Q: The target is a Bro-N domain-containing protein from the Bacillus cereus group: MEKLQVFNHSEFGLLRVIQLDGQEMFDLENAAWSLGYTKVAKGRMYLRKDRINKVIQKADISVVVRDGQPYITEDGLYEFIFEAGTDKSK

The starting binder is a nanobody: QVQLQESGGGLVQAGGSLRLSCAASGNIRKILEVGWYRQAPGKERELVASISSDGSTYYADSVKGRFTISRDNAKNTVYLQMNSLKPEDTAVYYCAASLFVSRRYRDDSVSGWNYWGQGTQVTVSS

A model of the two together, with the target as the first chain:
Amino acid sequence: MEKLQVFNHSEFGLLRVIQLDGQEMFDLENAAWSLGYTKVAKGRMYLRKDRINKVIQKADISVVVRDGQPYITEDGLYEFIFEAGTDKSK
Amino acid sequence: QVQLQESGGGLVQAGGSLRLSCAASGNIRKILEVGWYRQAPGKERELVASISSDGSTYYADSVKGRFTISRDNAKNTVYLQMNSLKPEDTAVYYCAASLFVSRRYRDDSVSGWNYWGQGTQVTVSS
Repeated sequence: MEKLQVFNHSEFGLLRVIQLDGQEMFDLENAAWSLGYTKVAKGRMYLRKDRINKVIQKADISVVVRDGQPYITEDGLYEFIFEAGTDKSK
Repeated sequence: QVQLQESGGGLVQAGGSLRLSCAASGNIRKILEVGWYRQAPGKERELVASISSDGSTYYADSVKGRFTISRDNAKNTVYLQMNSLKPEDTAVYYCAASLFVSRRYRDDSVSGWNYWGQGTQVTVSS
């Protein structure tokens, strides 16, 4: 049974969270936006799909879609957090 | 890993139709989006159409109303039905697959796709 929650990260703000079989699942669009997996092109901001897909493939992350939104596990979220920190440290 | 094989390209007169097929094999369970790109001589690749795992679709303005993307899950194949073809549709058409989909924050760049086919030529004569 799914329960919608909001996780309030002190640095990156609110992340949408649902429960699936006792496991927290985090909204990947929210997380990627908040973690800076973004770019500006033609005056608009977009998610960096190339960076997101590299993390998914490298860490073999499973993405689950519910109500049109992509979700990942907490372990998956930490992989994205780690990769965002290493990119930004350059 | 994932292999994508395009078929169905060829030569057709303006006003005609073609159906492209993209057959996927390998570790396909995690694929969330399949798209068709095309590249005309001297141009950059452009996203033509895509279909996500939930069945939602996208079309470039230049092909809306003429092209239809669809999926046959039993055959692990995505189709691009191309009707009312014009000489400007002449291009190499590429199938691509992604492990991520975002309708809200769309990024059409070619670097955002995990797997690619080798392409199939479509030529529309006047």

How does it sit on the target?

A: Mostly through its CDR3 loop. With each chain numbered sequentially, not by an antibody scheme, binder Phe100 nestles among target Leu28, Ile52, Ile56 and Pro70, while binder Ser98, Asn114 and two backbone groups hydrogen-bond to target Asn53. Binder Lys30, Glu33 and Asp107 form salt bridges with target Asp60, Lys49 and Lys39, respectively. However plausible, all structures and binding effects here are computed, not measured.

Q: Does the first trial, R106W with N114G, give better affinity than the start?

A: No, predicted affinity is far poorer, and no reliable pose emerges. Binder Arg106 only grazes target Tyr46, but Asn114 hydrogen-bonds to target Asn53 and Gln57. Glycine leaves no side chain to cover that surface, which may matter, though the bulky tryptophan could also contribute.

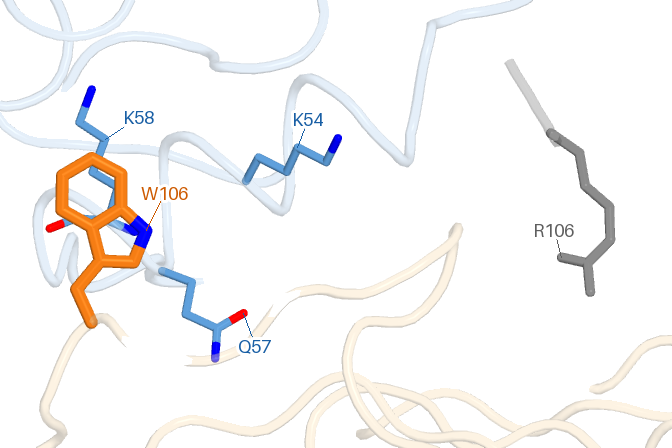
R106W is overlaid on the earlier pose, with the old side chain gray, the new one orange, and target Lys54, Gln57 and Lys58 blue. These views use one predicted model apiece and draw its polar contacts as dashes; the text follows the consensus of the predictions, so the two can differ.

Q: Is a variant with K30R and L99P likely to gain or lose affinity?

A: It is predicted to lose a great deal. Binder Lys30 pairs with target Asp60, and Leu99 rests against target Ile56 and Gln57. The variant cannot be placed with confidence, but proline plausibly distorts the backbone next to binder Phe100.

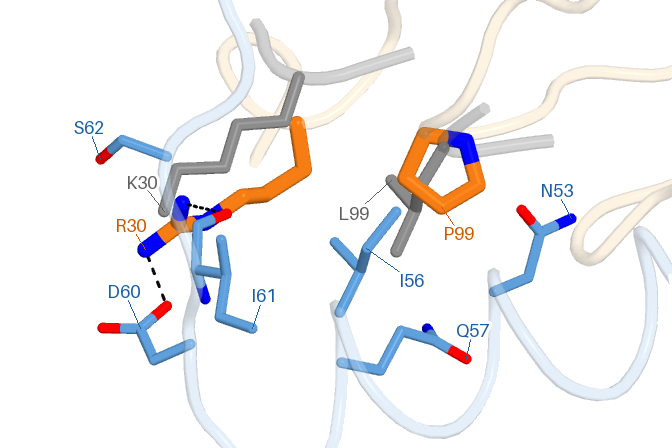
K30R and L99P are shown with target Ile56, Gln57, Asp60 and Ser62.

Q: Are K30Y, S102K and N114T likely to reinforce the interaction?

A: No, it is predicted to be badly undermined, leaving the pose uncertain. Tyrosine cannot keep binder Lys30's salt bridge to target Asp60. The other changes replace hydrogen-bond partners of target Glu29, Asn53 and Gln57, so several attachments may suffer at once.

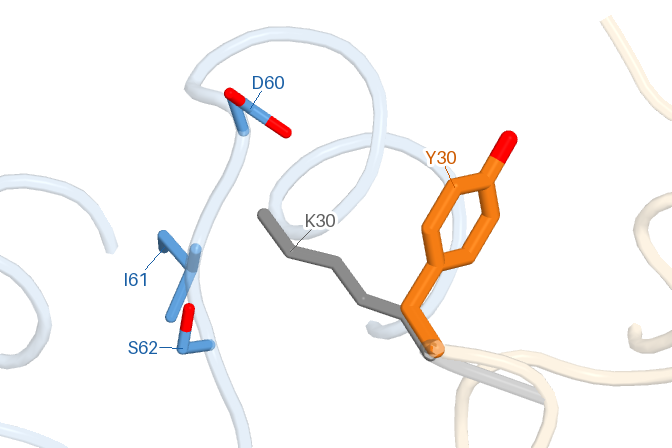
K30Y is overlaid on the earlier pose beside target Asp60, Ile61 and Ser62.

Q: How do Y105N and G112S affect the bound state?

A: The modelled bound state is stabilised, making this the best design so far. Binder Tyr105 lies against target Glu29, Trp33 and Leu47, whereas asparagine meets target Tyr46 and hydrogen-bonds to the Leu47 backbone. Binder Ser112 keeps the backbone bond to target Asn53 and adds contact with Lys49. Either change could account for the gain, and both carry forward.

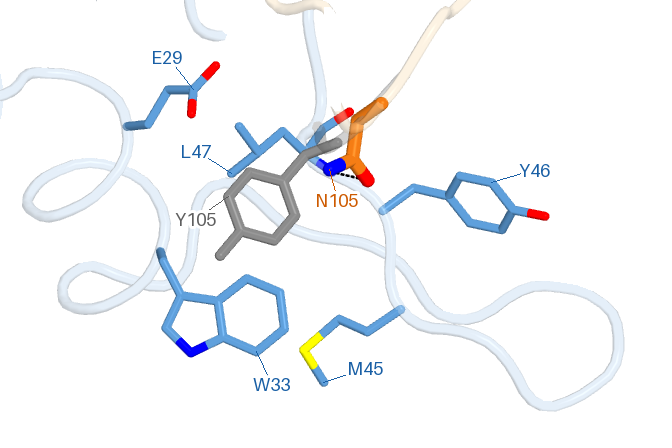
Y105N is shown with target Glu29, Trp33, Tyr46 and Leu47.

Q: Do F100S and V101T improve on that design's affinity?

A: No, computed affinity is much poorer, with no dependable pose. Binder Val101 only brushes the target, but Phe100 fills a largely hydrophobic pocket. A small, polar serine would probably leave that pocket empty.

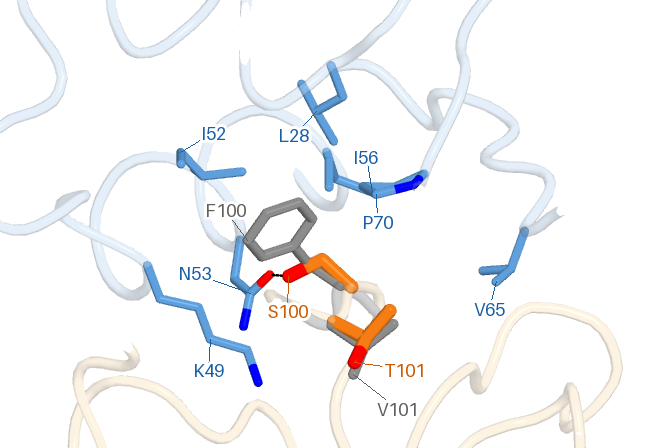
F100S and V101T are shown with target Leu28, Ile52, Ile56, Val65 and Pro70.

Q: Would F100Y with S112D gain or lose affinity?

A: A large loss is predicted, and the binder has no convincing placement. Tyrosine may push a hydroxyl into the greasy pocket around binder Phe100, while Asp112 may bring a negative charge too near target Asp50. The two effects cannot be separated.

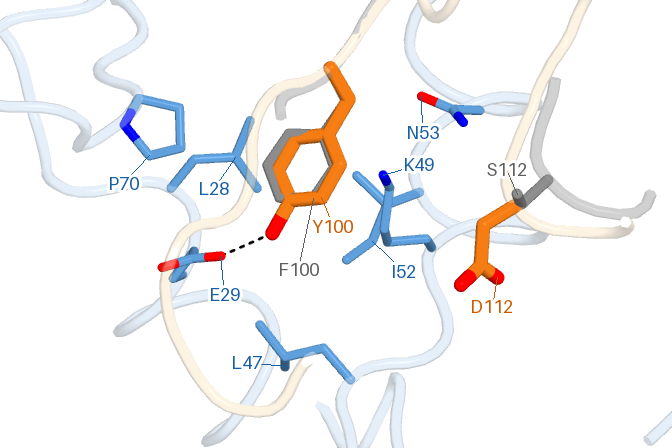
F100Y and S112D are shown with target Leu28, Lys49, Ile52 and Asn53.

Q: Is the interaction likely to be reinforced by L99G, V101S and Y115L?

A: No, it is expected to be severely undermined, and the pose is unresolved. Binder Val101 and Tyr115 make only glancing contacts. Losing Leu99's packing against target Ile56 and Gln57 is a likelier cause, perhaps along with a floppier loop.

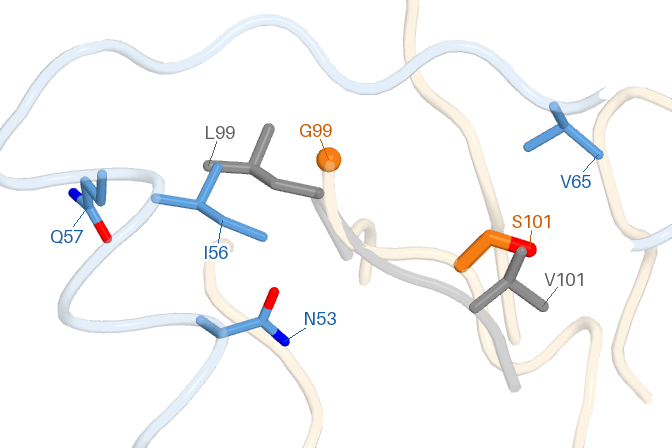
L99G and V101S are overlaid on the earlier pose near target Ile56, Gln57 and Val65.

Q: What impact do S56I, S112G and N114L have on the bound state?

A: They are predicted to stabilise it, and all three enter the best design so far. Binder Leu114 trades asparagine's hydrogen bonds for packing along target Asn53, Lys54 and Gln57, suggesting that covering this helix can serve in place of bonding to it. Restored Gly112 keeps its backbone bond to target Asn53. Binder Ile56 just skims target Gly68, but nearby binder Asp54 gains contacts with target Val65 and Gly68.

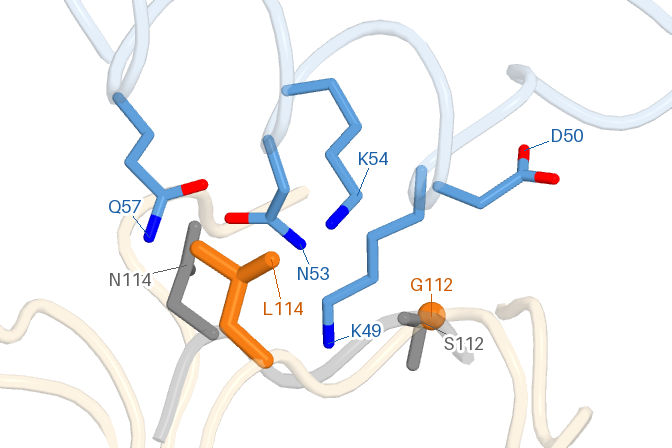
N114L and S112G are shown with target Lys49, Asn53, Lys54 and Gln57.

Q: Do L32Y, S98Y and R106L give better affinity than the best design so far?

A: No, predicted affinity falls sharply, without a trustworthy pose. Binder Leu32 sits against target Val63 and Val65, and the small Ser98 hydrogen-bonds to target Asn53. Tyrosine may be too large for either site.

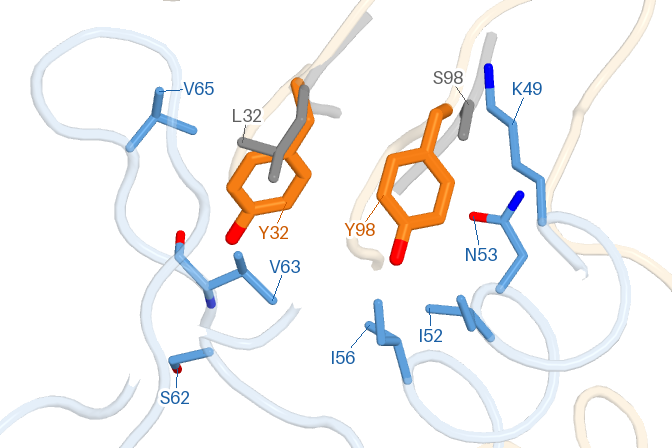
L32Y and S98Y are overlaid on the earlier pose near target Asn53, Val63 and Val65.

Q: Is affinity likely to rise or fall with L32F and S109A?

A: It is predicted to fall steeply. Binder Phe32 keeps leucine's contacts and also reaches target Pro70, while binder Phe100 loses target Ile56 and picks up Lys49. The new ring may be nudging Phe100 out of its seat. Binder position 109 hardly meets target Lys39 in either form.

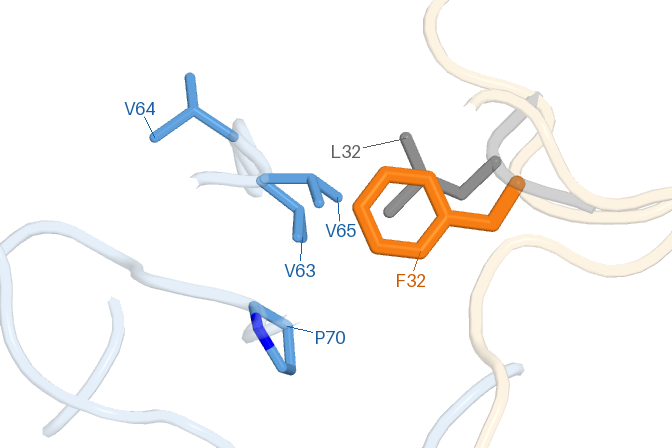
L32F is shown with target Val63, Val65 and Pro70.

Q: Would L99F, R103K and N105W reinforce the interaction?

A: No, the modelled interaction is greatly undermined. Binder Arg103 hydrogen-bonds to target Glu29 and Asp67, and lysine keeps neither bond. Binder Phe99 retains leucine's contacts, and Trp105 spreads over target Trp33, Tyr46 and Leu47 but gives up a bond to the Met45 backbone. Binder Phe100 again leaves target Ile56. These losses may outweigh the added packing.

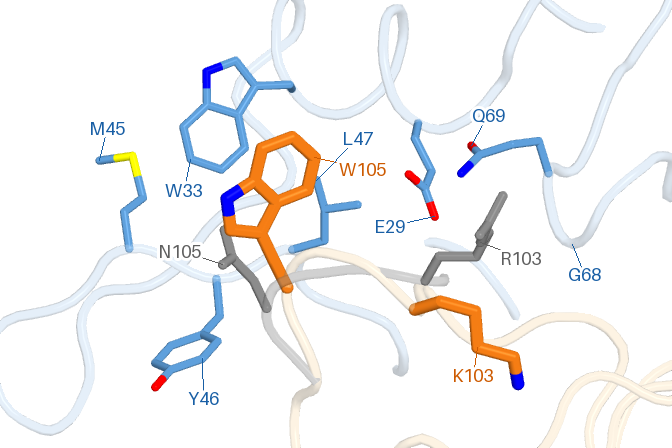
N105W and R103K are shown with target Glu29, Trp33, Tyr46 and Gly68.

Q: How would you characterise the effect of L32N, V34Y and N105Y on the bound state?

A: It is stabilised in the prediction, giving a new best design so far. Binder Asn32 still touches target Val65 and now hydrogen-bonds to the Val63 backbone, which leucine's side chain cannot do. Binder Tyr105 returns to target Glu29, Trp33 and Leu47, while position 34 makes no lasting contact. The new hydrogen bond may help, but its effect is not isolated.

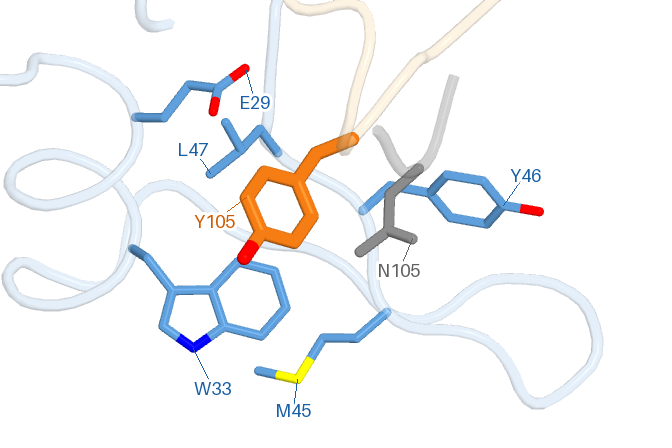
N105Y is shown with target Glu29, Trp33, Tyr46 and Leu47.

Q: Does adding Y58N and Y105H give better affinity?

A: Yes, predicted affinity is better, and both changes carry forward. Binder His105 keeps target Trp33 and Leu47, exchanges Glu29 for Tyr46, and forms a backbone-to-backbone hydrogen bond with Leu47. The smaller ring may let the loop settle closer. Binder Arg103 also gains a salt bridge to target Asp67, although Ser102 loses its bond to target Glu29. Binder position 58 has no persistent contact before or after.

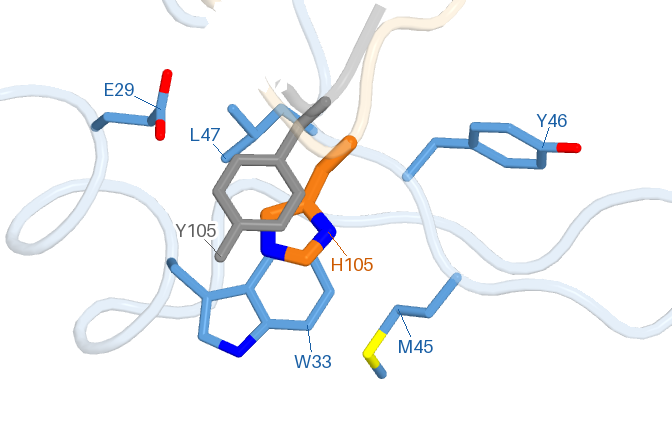
Y105H is shown with target Glu29, Trp33, Tyr46 and Leu47.

Q: Is a variant with D54E, R104F and R106K likely to gain or lose affinity?

A: It is predicted to lose affinity. Binder Glu54 keeps aspartate's contacts and adds target Arg66, and Lys106 gives up only a faint contact. Binder Phe104, however, loses arginine's salt bridge to target Glu29, which may cost more than is saved by removing a like charge near target Arg16. Binder His105's backbone bond also disappears.

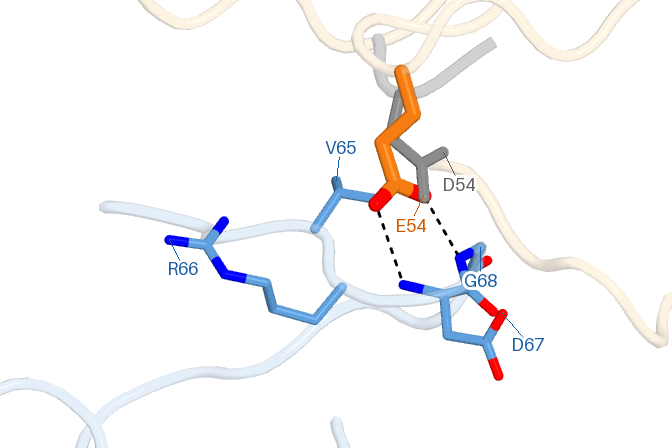
D54E is shown with target Val65, Arg66, Asp67 and Gly68.

Q: Are K30N, E33Y and G112V likely to reinforce the interaction?

A: No, it is predicted to be heavily undermined, with no credible pose. The first two changes remove the charges that pair with target Asp60 and Lys49, and valine may crowd the loop beside target Asn53.

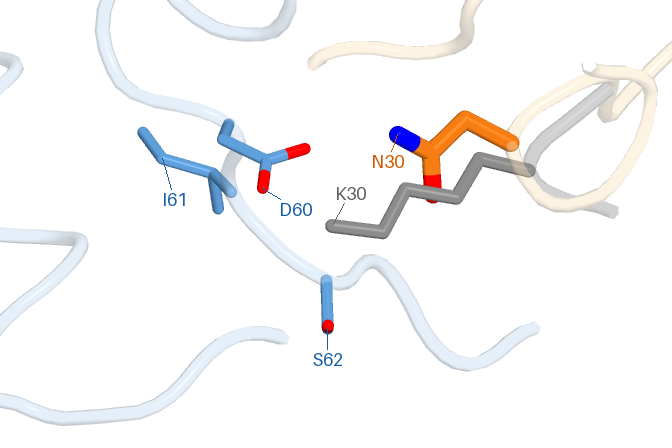
K30N is overlaid on the earlier pose beside target Asp60, Ile61 and Ser62.

Q: What do N32S and G112V do to the bound state?

A: The computed bound state is strongly destabilised. Binder Ser32 loses asparagine's bond to target Val63, probably because it is too short. Binder Val112 keeps the bond to target Asn53 and adds contact with Lys49, but binder His105 loses its backbone bond and Asp107 no longer lies against target Lys39. The branched side chain may be shifting the loop.

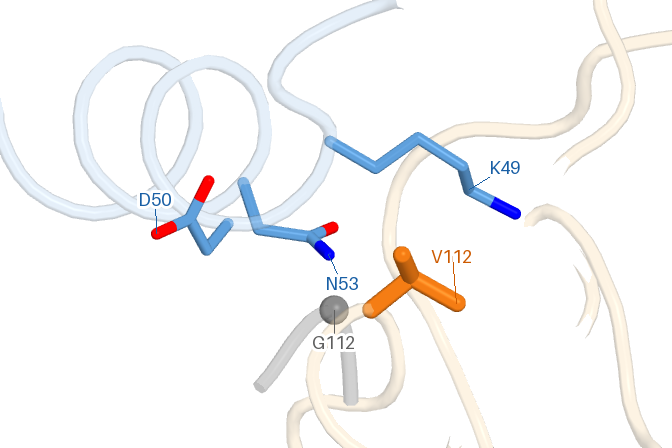
G112V is shown with target Lys49, Asp50 and Asn53.

Q: Which design is best overall?

A: The one from the Y58N and Y105H trial, which has a confidently modelled interface and is predicted to bind far better than the start. It carries L32N, V34Y, S56I, Y58N, Y105H and N114L: QVQLQESGGGLVQAGGSLRLSCAASGNIRKINEYGWYRQAPGKERELVASISSDGITNYADSVKGRFTISRDNAKNTVYLQMNSLKPEDTAVYYCAASLFVSRRHRDDSVSGWLYWGQGTQVTVSS

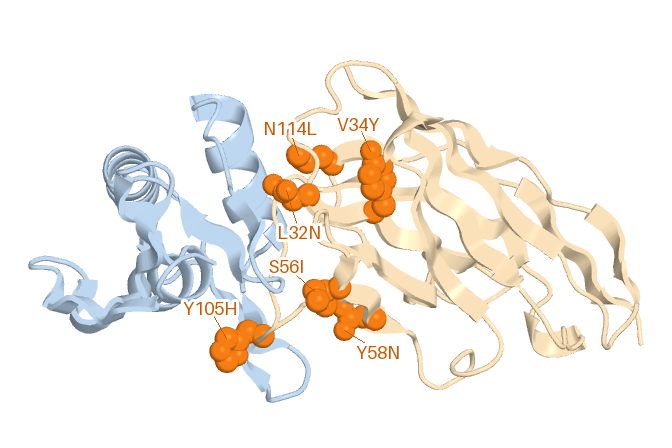
The final complex shows the target in pale blue and the binder in pale orange, with side chains that differ from the start as orange spheres.

Q: What does this target want from a binder?

A: Every trial combines changes, so preferences at single positions are inferences. At the centre, the predictions favor binder Phe100 in the hydrophobic pocket, Leu99 and Leu114 along the neighbouring helix, and Ser98 and backbone groups hydrogen-bonding to target Asn53.

Around that core, they favor matched charges: binder Lys30, Glu33, Arg103, Arg104 and Asp107 facing target Asp60, Lys49, Asp67, Glu29 and Lys39, respectively. They also favor hydrogen bonds to the target's backbone from binder Asn32, Asp54 and His105. Position 105 accommodates tyrosine and asparagine too, and position 112 suits glycine or serine.

They disfavor designs that replace binder Leu99 or Phe100, remove salt bridges, put aromatic rings at 32 or 98, or place valine or aspartate at 112. Extra contact from a larger side chain does not appear to pay when it disturbs the core.